Ribonuclease HI is an enzyme that cuts the RNA strand of RNA–DNA hybrids. Our target is the version from Candidatus Omnitrophota, possibly a single domain of it, and our binder is a 67-residue miniprotein.

Target sequence: MTIHAKKVFIFTDGGSRGNPGPSAIGVVLKDETGKVIDQVSQYIGSGTNNVAEYMAVVHGLISASNLGYKNISLFMDSQLIARHLEGSYKINDDTLKKYYGIIKALFKGFNSIEITEIPREQNKEADSLVNQALDSAMKNNVNFNPAHARAATRIIK

Starting binder: EEKEKKEKEDDKNQIYMVLKLVVKYFSKKLDSEEVKELYKAFDDLEKNKDDEELFEKFFKLIEKNMK

This is the structural model for those sequences.
């Protein structure tokens, strides 16, 4: 009997303005009742859309583990990333292979992981967090400097 | 050339952010000897950020200690 089994629903998104360009992640964790139990909205420096998508998954898995969840349902609107994580597509990019390896390592800490590609329209909360992080990083730094950008206040919404 | 060098530096900055997060995560889950190995590998990589062999050693250490 599994009386302590809990499932968390993780919605991840990552993006950049330019590819490469300023990039950010958005992550929303929901419990079985649909209640938001954690969020991440974070500028992650300059990079590509695909790296941002992978970084969002890393943050989501770590957040879920820190909250004590062992059963994961992971949602994303990137077909490429979903197929990579399912093992359906070969990863040819050396940088993405590094993130993939980290994620597969993190997967071993969970009892079950389900991966579901969803339409962009069903991932709006995570997408909004990406845009909030990008907007905040750009608007709140009148003396923008790459080193100082990391020092800008991260806003969790 | 200048753009490619900048992009490689950006890639390293981003993976380093993730590696710091991962090290903190695993430090809570590994025994004290495994934690020492992990932090030592991370310190070595931090001192030599451009060393791909150190990165590969760090990554293999993570894979070895997966739970």
């Amino acid at each position: 009997m599994t009386i302590h089994a809990k499932k968390v629903f993780i919605f991840t998104d990552g993006g950049s303005r330019g590819n490469p360009g300023p990039s950010a992640i958005g992550v929303v964790l929901k419990d079985e009742t649909g209640k938001v139990i954690d969020q991440v909205s974070q500028y992650i420096g300059s990079g590509t859309n695909n790296v941002a998508e992978y970084m969002a998954v890393v943050h989501g898995l770590i957040s879920a583990s820190n909250l004590g969840y062992k059963n994961i349902s992971l949602f994303m609107d990137s077909q490429l990333i979903a197929r990579h994580l399912e093992g359906s597509y070969k990863i040819n990019d050396d940088t993405l292979k590094k993130y993939y390896g980290i994620i597969k390592a993190l997967f071993k800490g969970f009892n079950s992981i389900e991966i579901t590609e969803i339409p962009r329209e069903q991932n709006k909360e995570a997408d909004s967090l990406v845009n909030q992080a990008l907007d905040s990083a750009m608007k709140n730094n009148v003396n923008f400097n790459p080193a100082h950008a990391r020092a800008a206040t991260r806003i969790i919404k | 050339e200048e753009k490619e060098k900048k992009e490689k530096e950006d890639d390293k900055n981003q993976i380093y952010m993730v590696l710091k997060l991962v090290v903190k995560y695993f430090s809570k889950k590994l025994d004290s000897e495994e934690v020492k190995e992990l932090y030592k590998a991370f310190d070595d990589l931090e001192k030599n950020k451009d060393d791909e062999e150190l990165f590969e050693k760090f990554f293999k250490l993570i894979e070895k200690n997966m739970k």

The site on the target is mostly helical, covering V51 to N66 and T95 to G109, with strand residues S23 and I44 to G47 and the loop residue P20 alongside. The binder meets it with helices 1 and 3. Each candidate adds a mutation to the working design, the best one so far. Every structure and every effect on binding described here comes from computation, not experiment.

The binder's Q14, in helix 1, hydrogen-bonds to the target's S23 and the backbone of I44 and S46, and rests against M55. Is Q14->W a predicted gain, a loss or no change? A large loss. Tryptophan spreads across the target's I44 to G47, V51 and M55, but gives up the bonds to S23 and I44. Extra surface apparently cannot replace a well-placed amide.

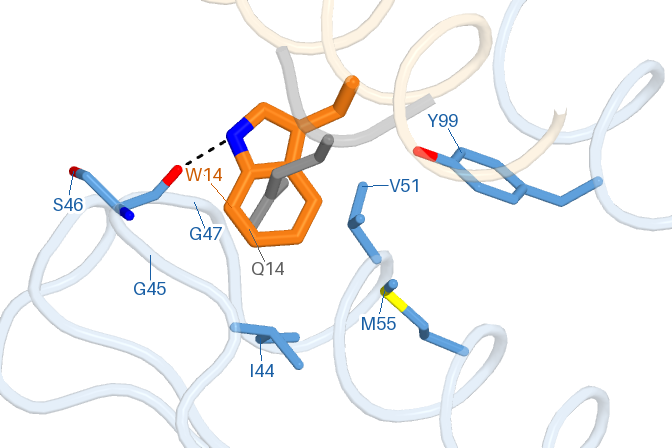
Q14->W beside the target's I44 to G47, V51, M55 and Y99, with the old side chain gray, the new one orange and target residues blue. In every panel, a dashed line is a polar contact in that particular model; the text goes by what most predictions agree on, which may be fewer bonds.

Further along helix 1, M17 lies against the target's I44. True or false: M17->F changes predicted binding very little? False, it deteriorates. The ring loses I44 and only grazes the target's P146. A flexible methionine probably fits beside this strand more easily than a rigid ring.

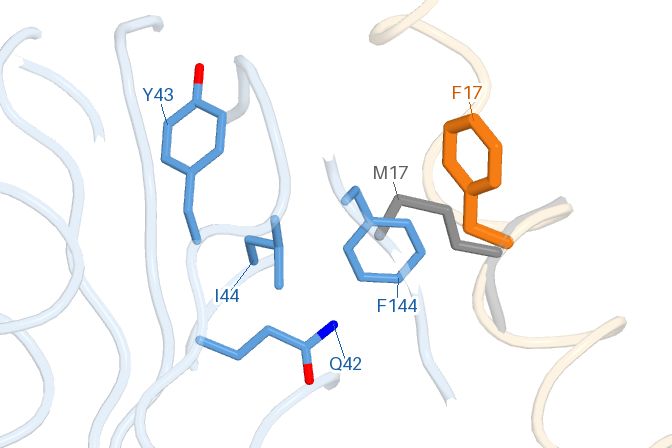
M17->F with the target's Q42, Y43, I44 and F144.

The binder's V18 nestles among the target's M55, V58 and Y99. Would you expect V18->Y to loosen the hold? Yes, the modelled hold loosens sharply. Tyrosine keeps M55 and hydrogen-bonds to the target's H59, but leaves V58 and Y99, and the binder shifts. The ring seems too large for this hydrophobic spot.

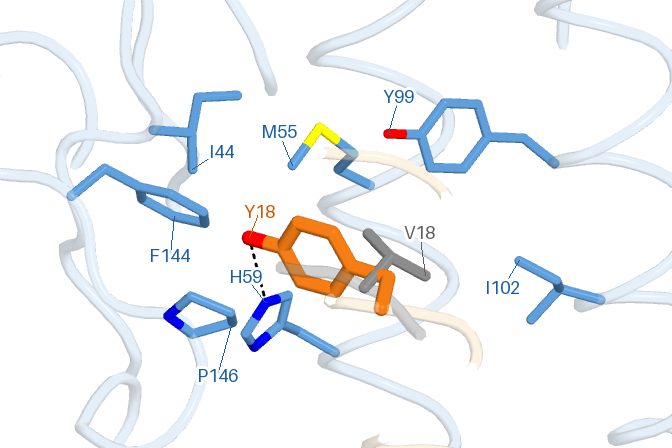
V18->Y with target residues including M55, H59, Y99 and I102.

The binder's I15 touches the target's Y99 and hydrogen-bonds to it through its own backbone. What is the expected outcome of I15->Y? Probably unchanged binding. The backbone bond survives and the ring also reaches the target's K98 and I102. There is apparently room here but no reward for filling it, so I15 stays.

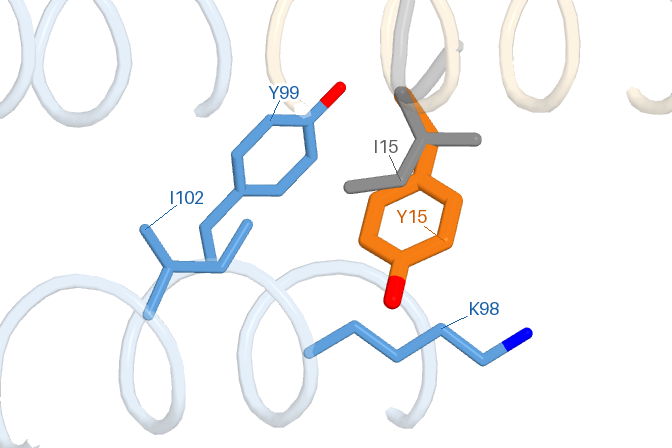
I15->Y with the target's K98, Y99 and I102.

Back at the binder's Q14, with its bonds to the target's S23, I44 and S46, is predicted binding preserved, improved or reduced by Q14->H? Reduced. Histidine keeps the bonds to the I44 and S46 backbone but loses the one to S23. Both rings tried here miss that serine, which suggests glutamine's reach and geometry matter.

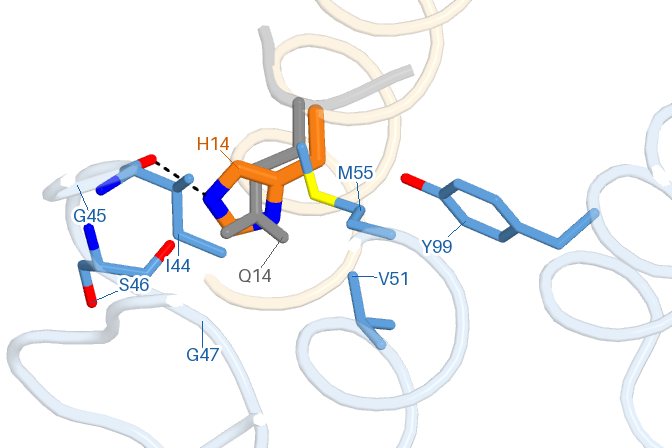
Q14->H with the target's I44 to G47, V51, M55 and Y99.

The binder's Y25, late in helix 1, touches the target's I62, S65 and L106 and hydrogen-bonds to S65. Will the target be bound less tightly after Y25->L? No, more tightly, the prediction says. Leucine keeps only a contact with S65, while the binder's M66 replaces its F26 against the target's L106. The contacts don't explain the gain, though a smaller hydrophobe may sit more comfortably. Y25->L joins the working design.

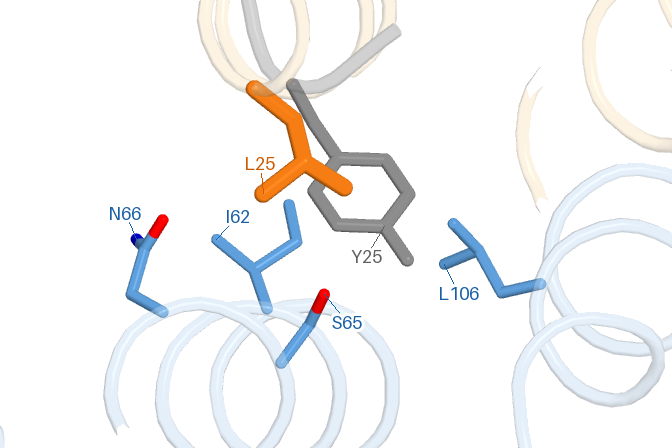
Y25->L with the target's I62, S65, N66 and L106.

The binder's new L25 rests on the target's S65. Does L25->G bring a predicted gain, a loss or no change? A large loss. Glycine merely brushes the target's I62 and N66. Removing the side chain likely leaves a gap, and glycine also tends to destabilize helices.

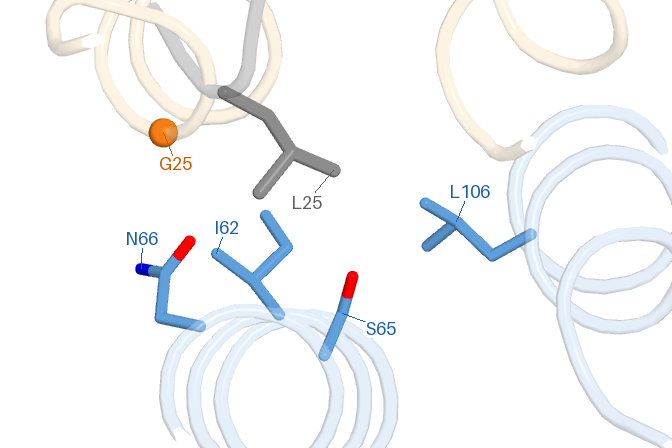
L25->G with the target's I62, S65, N66 and L106.

In helix 3, the binder's F55 lies against the target's K98. True or false: F55->V makes little difference to modelled binding? False, it deteriorates badly. Valine makes no lasting contact with the target, even though the binder's E63 gains a salt bridge to the target's K108. It is probably too short to reach the hydrocarbon stem of K98.

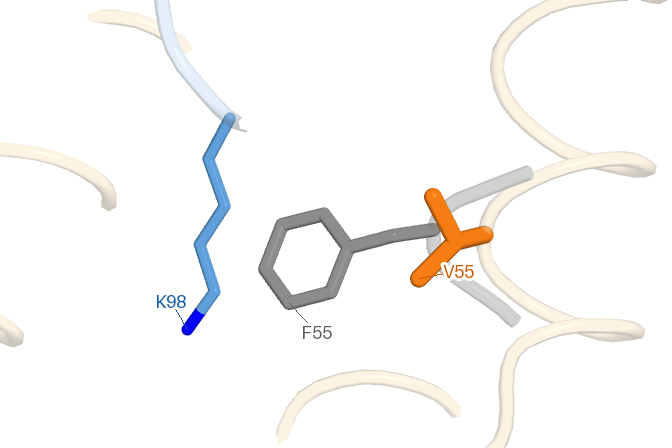
F55->V with the target's K98.

One turn along, the binder's F59 presses against the target's K98, G101 and I102. Would you expect F59->V to loosen the hold? No, the predicted hold becomes much tighter. Valine only skims the target's G101, I102 and A105, and the binder's F55 now reaches I102. The ring may have been propping the helices apart where the target's glycine invites a close approach. F59->V is carried forward.

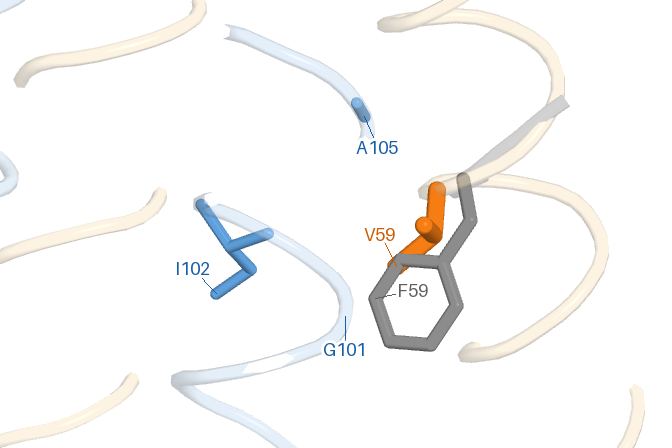
F59->V with the target's G101, I102 and A105, the old binder overlaid on the new pose.

With the binder's V59 lightly touching the target's G101, I102 and A105, what should we expect from V59->R? Probably diminished binding. Arginine makes firmer contact with G101, but like phenylalanine it is large, which supports the idea that this position has little space.

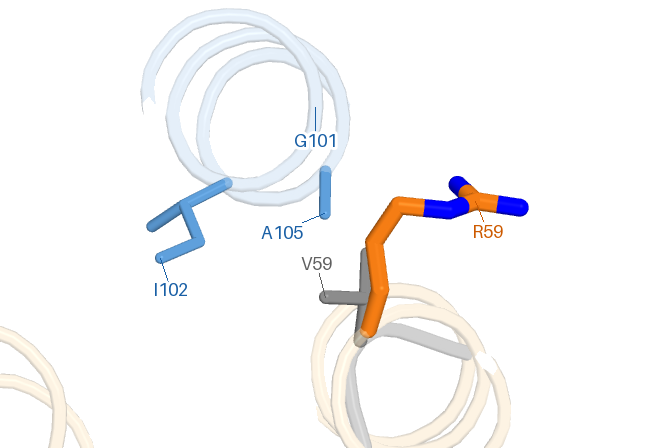
V59->R with the target's G101, I102 and A105.

The binder's D11, in helix 1, just brushes the target's T95 and Y99. Is computed binding preserved, improved or reduced after D11->N? Preserved. Asparagine makes the same faint contacts, so the negative charge seems to matter little. The working design keeps D11.

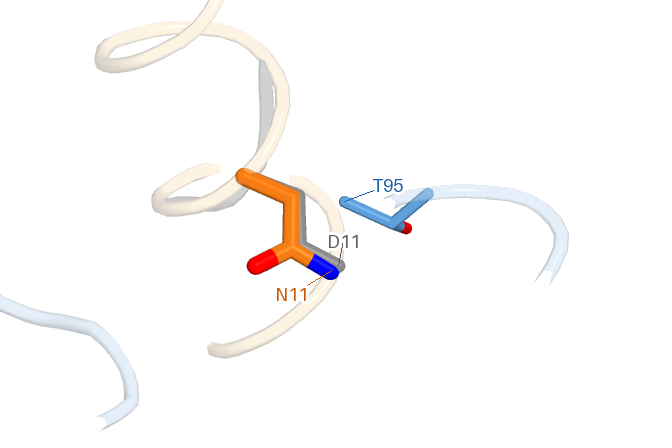
D11->N with the target's T95.

The binder's V18 now touches the target's I102 as well as M55, V58 and Y99. Will the target be bound less tightly after V18->S? Yes, much less tightly in the model. Serine loses I102 and hardly reaches the others. Taken with the tyrosine result, this suggests a site that needs a compact, nonpolar side chain.

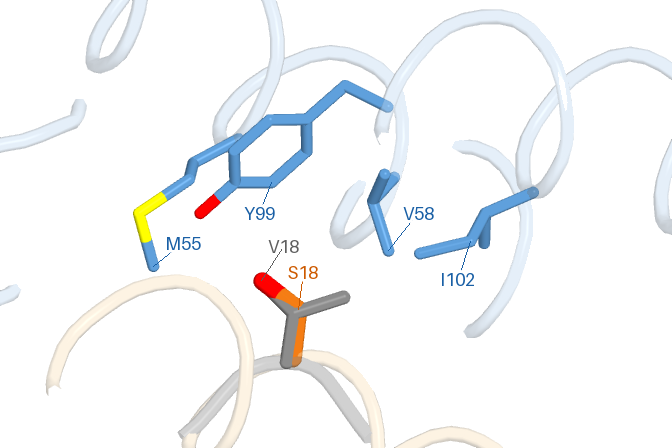
V18->S with the target's M55, V58, Y99 and I102.

The binder's F55 currently spans the target's K98 and I102. Gain, loss or no change from F55->Y? A predicted loss. Tyrosine stays against K98 and hydrogen-bonds to its backbone, but leaves I102. Accommodating the hydroxyl may draw the ring away from its hydrophobic partner.

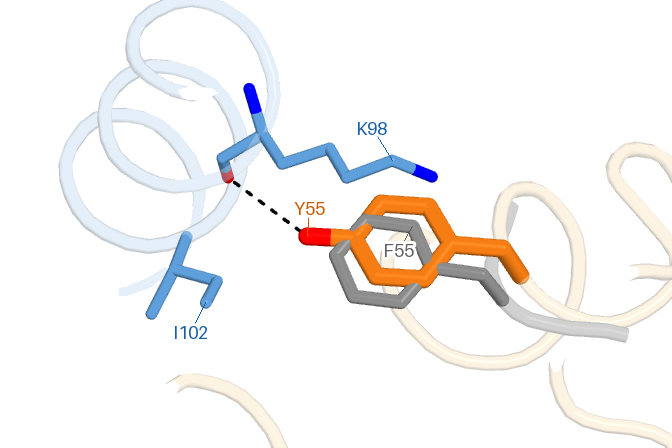
F55->Y with the target's K98 and I102.

In helix 1, the binder's L21 contacts the target's H59 and I62. True or false: L21->F leaves predicted binding nearly the same? False, it weakens. The ring keeps H59 but loses I62, and the binder's V18 slips off the target's I102. The added bulk likely disturbs the neighboring fit.

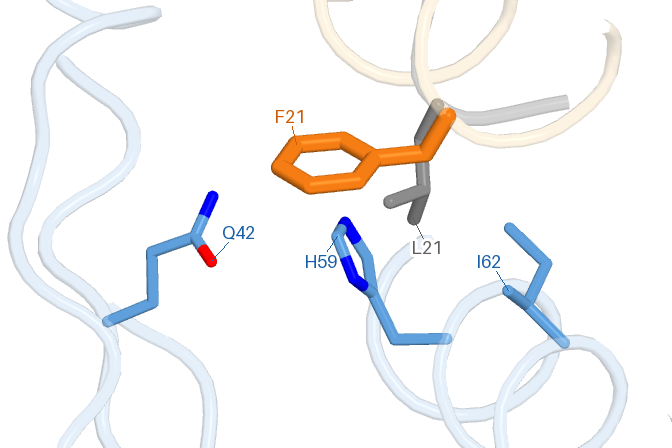
L21->F with the target's Q42, H59 and I62.

The binder has its own I62, in helix 3, which rests on the target's A105. Would you expect I62->V to loosen the hold? No, the modelled hold is about the same. Valine still meets A105, so isoleucine's extra carbon appears dispensable. The mutation is not kept.

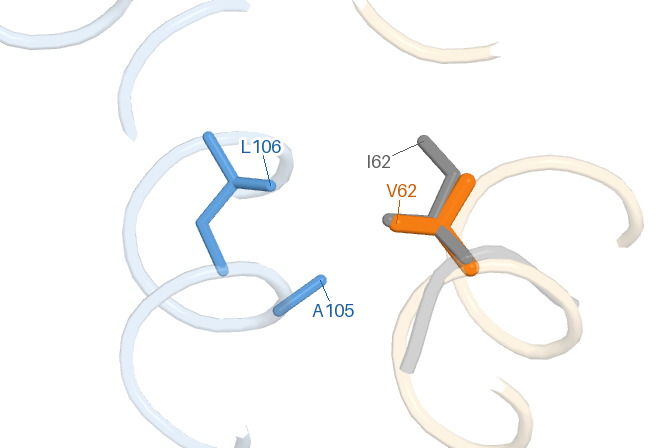
The binder's I62->V with the target's A105 and L106.

Early in helix 1, the binder's E7 sits against the target's P20. What is the expected outcome of E7->I? Probably unchanged binding. Isoleucine touches the same proline, which suggests this peripheral contact cares little about charge. E7 remains.

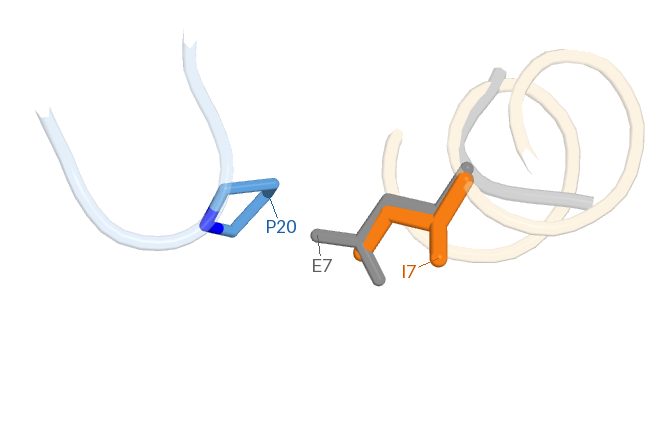
E7->I with the target's P20.

The binder's V22, also in helix 1, touches the target's I62. Is predicted binding preserved, improved or reduced by V22->I? Preserved. Isoleucine adds the target's V58 and L106 as partners with no clear benefit, perhaps because valine already fills enough of the space. V22 stays.

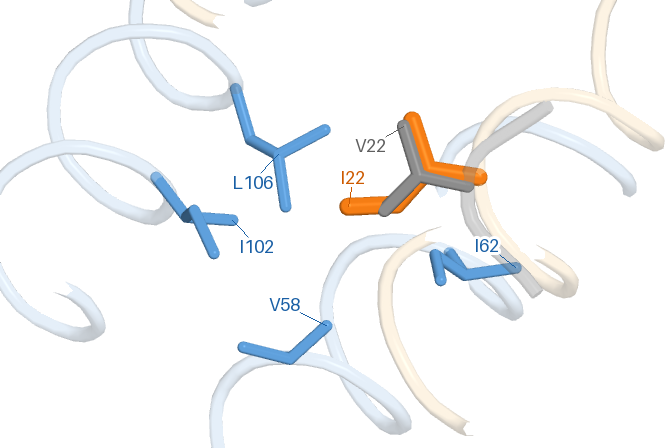
V22->I with the target's V58, I62, I102 and L106.

The best design overall is the starting binder with Y25->L + F59->V. It is predicted to bind far better than the start, with a confidently modelled interface.

Final binder: EEKEKKEKEDDKNQIYMVLKLVVKLFSKKLDSEEVKELYKAFDDLEKNKDDEELFEKFVKLIEKNMK

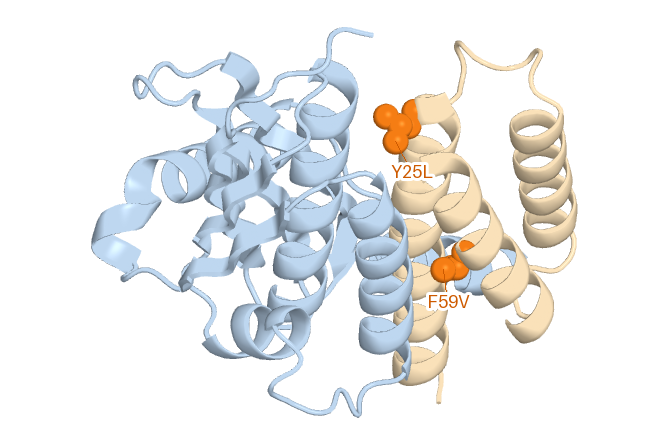
The final complex, with the target pale blue, the binder pale orange and the side chains that differ from the start as orange spheres.

So what does this target want? On helix 1, the predictions favor glutamine at binder position 14, bonding to the target's S23 and strand backbone, and a compact hydrophobe at 18, among the target's M55, V58, Y99 and I102. Around these, they prefer methionine at 17 and leucine at 21 and 25 to the aromatic alternatives. On helix 3, they favor phenylalanine at 55, across the target's K98 and I102, and a small side chain such as valine at 59, facing the target's G101. Binder positions 7, 11, 15, 22 and 62 tolerate the changes tried.

The predictions argue against rings at binder positions 14, 17, 18 and 21, bulk at 59, a hydroxyl or a short side chain at 55, serine at 18 and glycine at 25. Here they reward side chains that fit the available space more than those that simply add contacts.